# Reshaping a nanobody against TraR, one mutation at a time

A leucine at the end of a helix stands out on the conjugal transfer protein TraR from Rheinheimera: the starting nanobody gathers side chains from all three of its binding loops around it. Every structure and outcome here is a computed expectation, not a measurement, and real binding may differ.

Target sequence: MPLHTTQYYQQKLELELAQIQQKIISCLQQSHDSDYLLLAKKLQADSVMKWPELMSGVFSEQLKDYRHRLEQLEASLSQIQIGLYGYCADCEAELSAELLELDPAQQRCNRCRKS

Starting nanobody: QVQLVESGGSLVQPGGSLRLSCAASGRDFFILIMGWFRQAPGKEREFVAAINWHTGGTNYADSAKGRFTLSRDNTKNTVYLQMNSLKPDDTAVYYCAAARYAGGFREPEDYDYWGQGTQVTVSS

Predicted structure:
């Protein structure tokens, strides 16, 4: 069982989402690549829910890692909305409180992550 | 690729304190979890503590709870392990580790990058 309310975890997820958004924009703007500068403008004009799709063509490993993290954050926020937050996406076991305290965007238990 | 450099290891008396640092550097890197491990002579590396780079959430091994505090300074890409009330059993090489994904955090295999280690010796 998680140690905190769903609202507590939602607030942490939303805070990290905002931080990741800022890092993505900064990374794109520092690239001096005209395609990435245009992408930054598109992202800032769109809902964050569309960012992973808009970023599907990025080459940088750092940007791919940010895209992956966005997907995790958005999936966790979606799970909160439908009342399924805190359960492994693969085996439906409850995620441990220790795991969620360290990473509130975790979707899989230790066993399923290793497969 | 990220490079991790530990510092702060020293010889101290039982009951003393040390502060270890781990600085991350490199080009275009992403870190989600930073962890500390330790390895005493003749033993396997064991988990000490981990921190989420973004949220500051922490987890401590039982042997560290109440005595060690992990913190971060993201402006310097550095984590700090404050170790208080040190005991001879804390003598070990301390390793900093970093993971790009939260696959787990208690096993060495959960981490992508490793520092070279810093020696902590607690002896009277």

Residues are numbered sequentially along each chain, not by an antibody scheme. The leucine is target L102, and the binder's I33, A50, N52 and F105 all rest against it. Each mutant is compared with the baseline, the best design so far.

## 1. H to Y at position 54

The binder's H54, in CDR2, lies against E16 on a target helix. Once it becomes tyrosine, the predicted interaction is strengthened, and this mutant becomes the baseline. Y54 still touches E16 but also reaches target Q19 and I20, and its backbone hydrogen bonds to Q19. The larger ring probably helps by covering more of the helix.

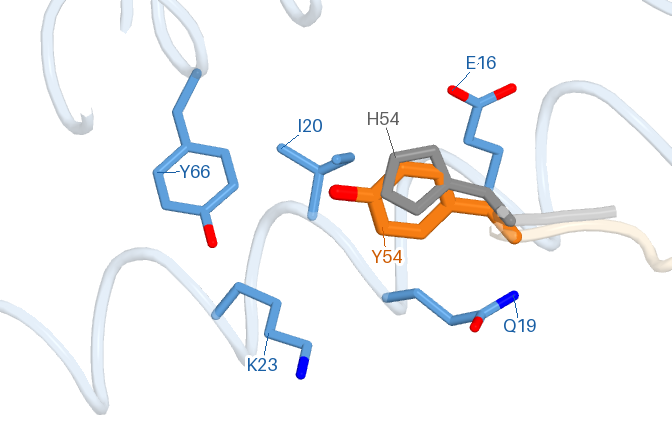
H to Y at position 54, with the old side chain gray, the new one orange, and target residues including E16, Q19 and I20 blue. Each close-up shows one of several predicted models, with close polar atoms joined by dashes; the text follows the consensus of the predictions, so the two can differ.

## 2. Y to L at position 54

Leucine replaces the ring that covers target E16, Q19 and I20. This likely disfavors complex formation, so Y54 stays. L54 touches target E16, I20 and K23 and keeps the backbone bond to Q19, but no longer lies against that residue. A branched side chain may fit this surface less well than a flat ring.

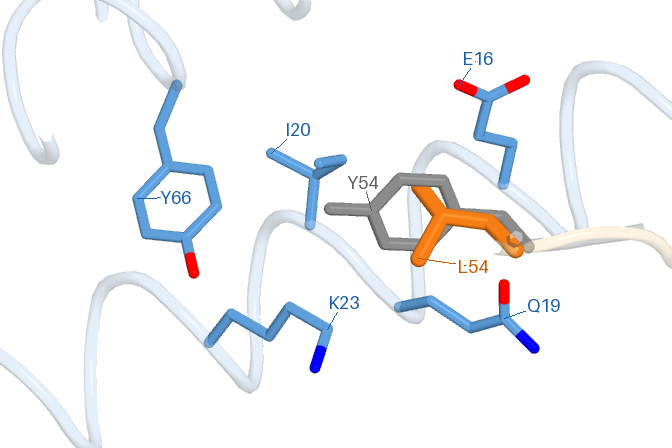
Y to L at position 54, beside target E16, Q19, I20 and K23.

## 3. Y to G at position 54

Glycine removes the side chain facing target E16, Q19 and I20 altogether. Predicted affinity turns out lower, and the baseline stands. G54 only grazes E16 and Q19. New contacts elsewhere, from binder T55 to target P104 and binder F105 to target L99, apparently cannot replace the ring.

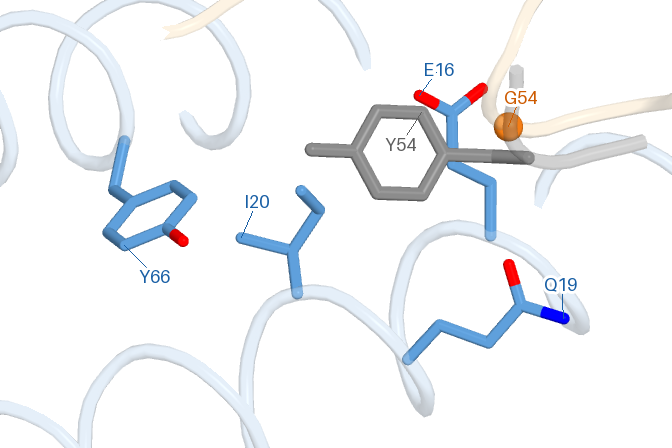
Y to G at position 54, beside target E16, Q19 and I20.

## 4. T to E at position 55

The neighboring CDR2 residue, T55, touches target K12. The glutamate mutant is predicted to be a stronger binder than the baseline and is carried forward. E55 forms a salt bridge with K12 and lies along target L15 and E16. Binder Y54 also reaches target K23, and binder N74 hydrogen bonds to target Q19. These gains seem to outweigh the nearby negative charge of E16.

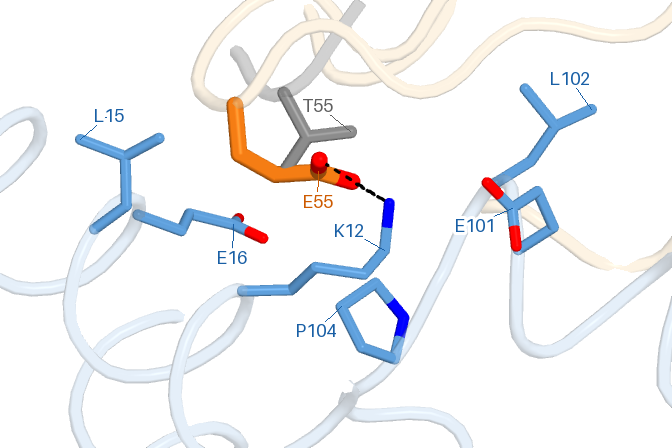
T to E at position 55, beside target K12, L15 and E16.

## 5. D to L at position 28

In CDR1, D28 hydrogen bonds to target S60 and the backbone of Q62, and also rests against Q62. With leucine here, the modelled interaction is severely undermined, and D28 is retained. The mutant has no reliable pose to inspect, but leucine's side chain cannot make either hydrogen bond, which is a plausible cause.

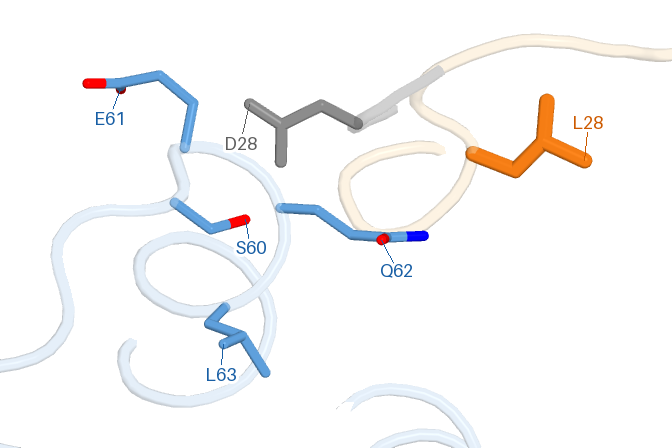
D to L at position 28, with the mutant overlaid on the earlier pose near target S60 and Q62.

## 6. F to Y at position 30

This mutation adds a hydroxyl to the CDR1 ring that sits against target D65, Y66 and R69. It likely disfavors complex formation and is dropped. Y30 has the same neighbors, but binder D28 loses its hydrogen bonds and binder E55 loses contact with target E16. Making room for the hydroxyl may disturb the surrounding fit.

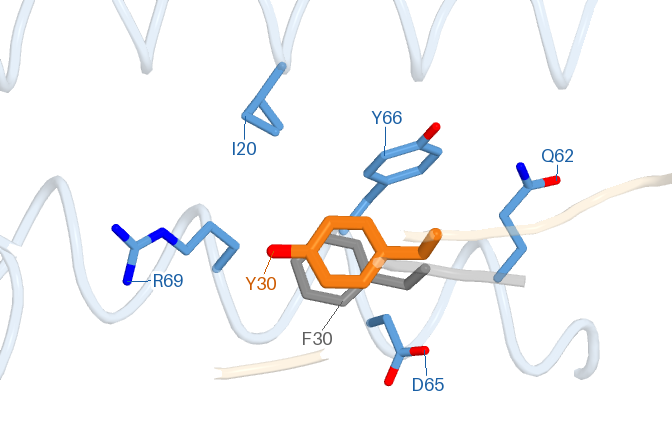
F to Y at position 30, beside target D65, Y66 and R69.

## 7. Y to K at position 54

Binder Y54 now spans target E16, Q19, I20 and K23. With lysine in its place, computed affinity turns out far lower, so tyrosine remains. No dependable pose emerges. Although lysine could in principle pair with E16, it gives up the ring and may be repelled by K23.

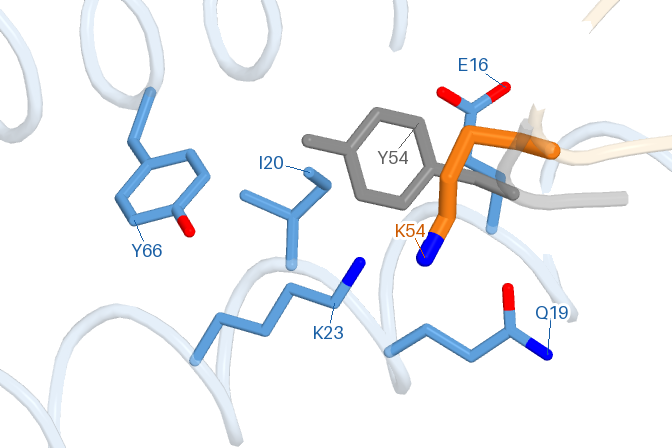
Y to K at position 54, beside target E16, I20 and K23.

## 8. L to E at position 32

L32, in CDR1, leans on target R69. The glutamate mutant is predicted to bind about as well as the baseline, which keeps L32. The pose shifts, and E32 hydrogen bonds to target H68, Q72 and Q106 instead of pairing with R69. Binder D28 and F29 lose their bonds to the target's S60 and Q62 region, while D28 gains a salt bridge to target K64 and a backbone bond to the like-charged E61. The gains and losses appear to cancel.

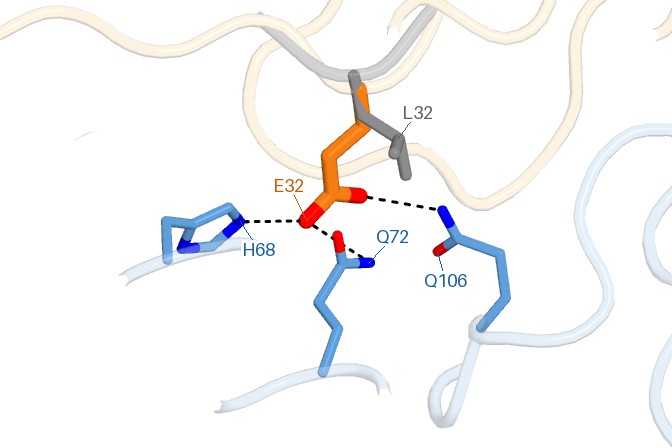
L to E at position 32, with the old binder overlaid on the new pose near target H68, Q72 and Q106.

## 9. Y to N at position 54

A small amide replaces the ring lying across target E16, Q19, I20 and K23. Once this mutation is made, the predicted interaction is greatly weakened, and the baseline holds. N54 hydrogen bonds to E16 and K23 but leaves I20 uncovered, and binder D28 loses its hydrogen bonds. Surface hydrogen bonds compete with water and probably repay little of the lost packing.

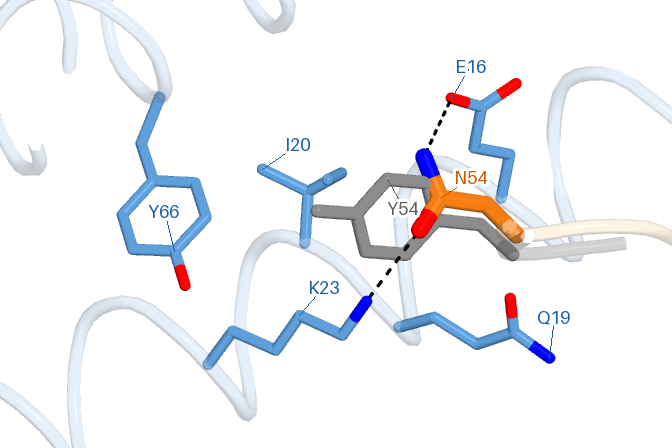
Y to N at position 54, beside target E16, Q19, I20 and K23.

## 10. A to G at position 102

The binder's A102, in CDR3, touches target D103 and bonds through its backbone to target Q106. Trimming it to glycine likely favors complex formation, and the mutation joins the baseline. G102 itself makes little contact, but its neighbor G103 gains a backbone hydrogen bond to target D103. Glycine's flexibility may let the loop settle into that arrangement.

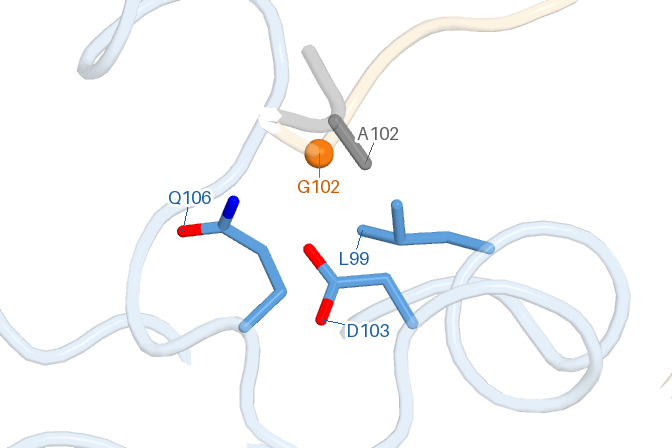
A to G at position 102, beside target L99, D103 and Q106.

## 11. D to T at position 28

Threonine offers a hydroxyl in place of the carboxylate that bonds to target S60 and the Q62 backbone. Predicted affinity turns out much lower, so D28 stays. The mutant cannot be placed on the target with confidence. Polarity alone seems insufficient here, and aspartate's shape or charge may be needed.

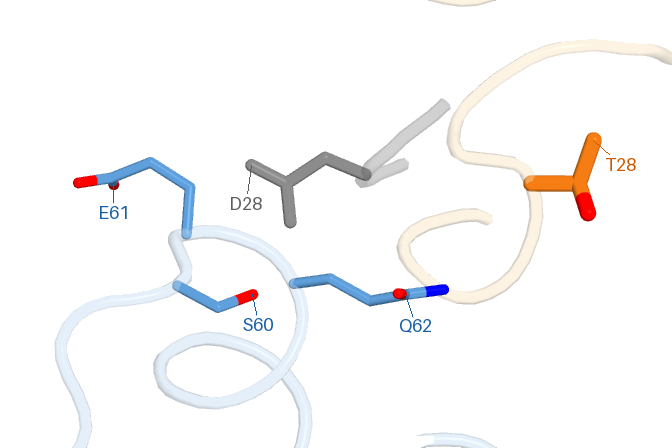
D to T at position 28, with the mutant overlaid on the earlier pose near target S60, E61 and Q62.

## 12. E to S at position 55

Binder E55 pairs with target K12 and touches L15 and E16. The serine mutant is expected to be a far weaker binder than the baseline and is set aside. S55 hardly reaches K12, and hydrogen bonds from binder N52 to target E16 and binder G103 to target R113 disappear. This suggests that glutamate's length and charge both matter.

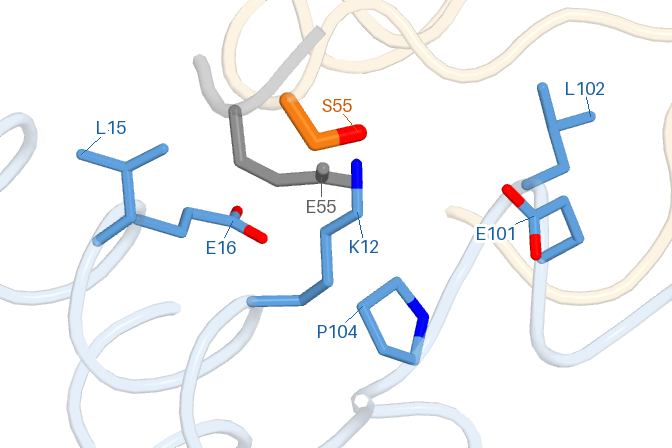
E to S at position 55, beside target K12, L15 and E16.

## 13. E to G at position 55

Glycine strips away the side chain that meets target K12, L15 and E16. Once it is introduced, the modelled interaction is undermined, and E55 is kept. The salt bridge goes, along with binder D28's hydrogen bonds and the bond from binder G103 to target R113. The contacts do not explain why glycine costs less than serine.

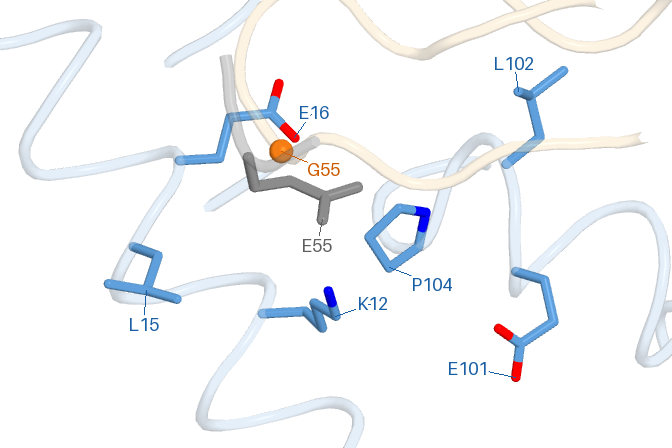
E to G at position 55, beside target K12, L15 and E16.

## 14. N to H at position 59

N59, in CDR2, rests against target L102. Histidine likely leaves complex formation essentially unaffected, and the baseline keeps asparagine. H59 touches target E98 instead, apparently trading one contact for another of similar worth.

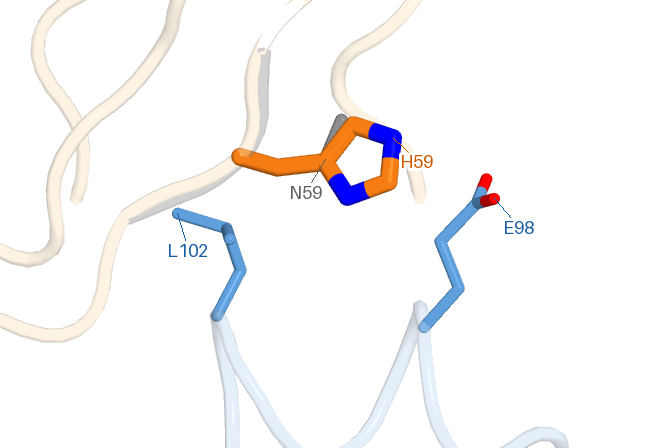
N to H at position 59, beside target E98 and L102.

## 15. Y to D at position 54

Aspartate puts a negative charge where tyrosine covers target E16, Q19 and I20. Computed affinity turns out far lower, and Y54 stays. D54 forms a salt bridge with target K23 but sits close to the negative E16. Elsewhere, binder D110 pairs with target R113, while binder D28 loses its hydrogen bonds. Repulsion and lost contacts probably outweigh the new charge pairs.

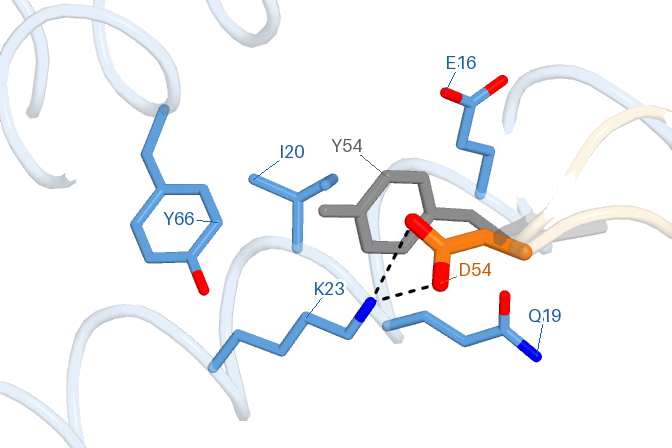
Y to D at position 54, beside target E16, I20 and K23.

## 16. D to H at position 28

Histidine replaces the aspartate bonded to target S60 and the Q62 backbone. This mutant is predicted to be a much weaker binder than the baseline and is not kept. H28 rests against Q62 but makes neither hydrogen bond, which suggests that simple contact is no substitute for them.

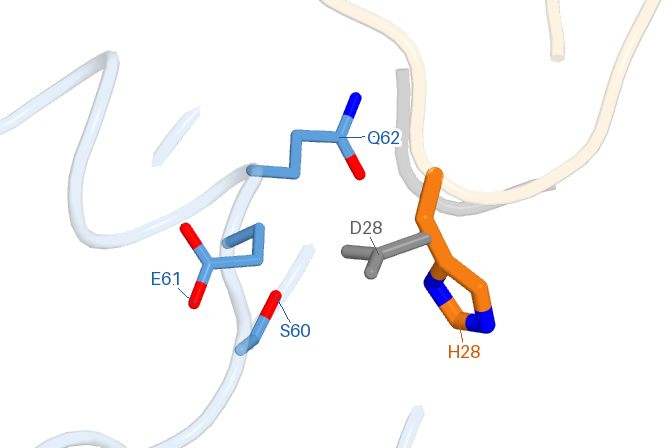
D to H at position 28, beside target S60, E61 and Q62.

## The resulting design

The best design carries three mutations: H to Y at position 54, T to E at position 55 and A to G at position 102. It is predicted to bind far better than the starting nanobody, with a confidently modelled interface.

Final nanobody: QVQLVESGGSLVQPGGSLRLSCAASGRDFFILIMGWFRQAPGKEREFVAAINWYEGGTNYADSAKGRFTLSRDNTKNTVYLQMNSLKPDDTAVYYCAAARYGGGFREPEDYDYWGQGTQVTVSS

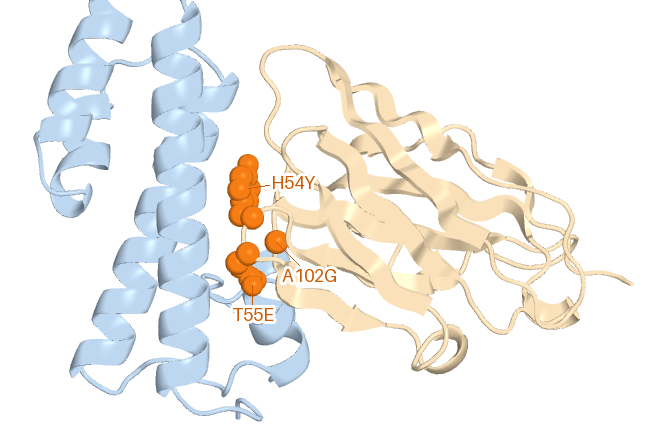
The final complex, with the target pale blue, the binder pale orange and the side chains that differ from the start as orange spheres.

## What TraR wants from a binder

Along the target helix from K12 to K23, the predictions favor tyrosine at binder position 54 to cover E16, Q19 and I20, and glutamate at 55 to reach K12. In CDR1 they favor aspartate at 28, bonded to target S60 and Q62, and phenylalanine over tyrosine at 30. In CDR3, glycine is preferred to alanine at 102.

Binder I33, N52 and F105 hold target L102, while binder R100 and R106 pair with target D65 and E98 respectively, though no mutant tests these contacts. Binder positions 32 and 59 each tolerate the one alternative tried.

The predictions argue against shortening E55, replacing D28 or giving up the ring at 54, especially for a charged or small polar side chain, even one that makes new hydrogen bonds or a salt bridge.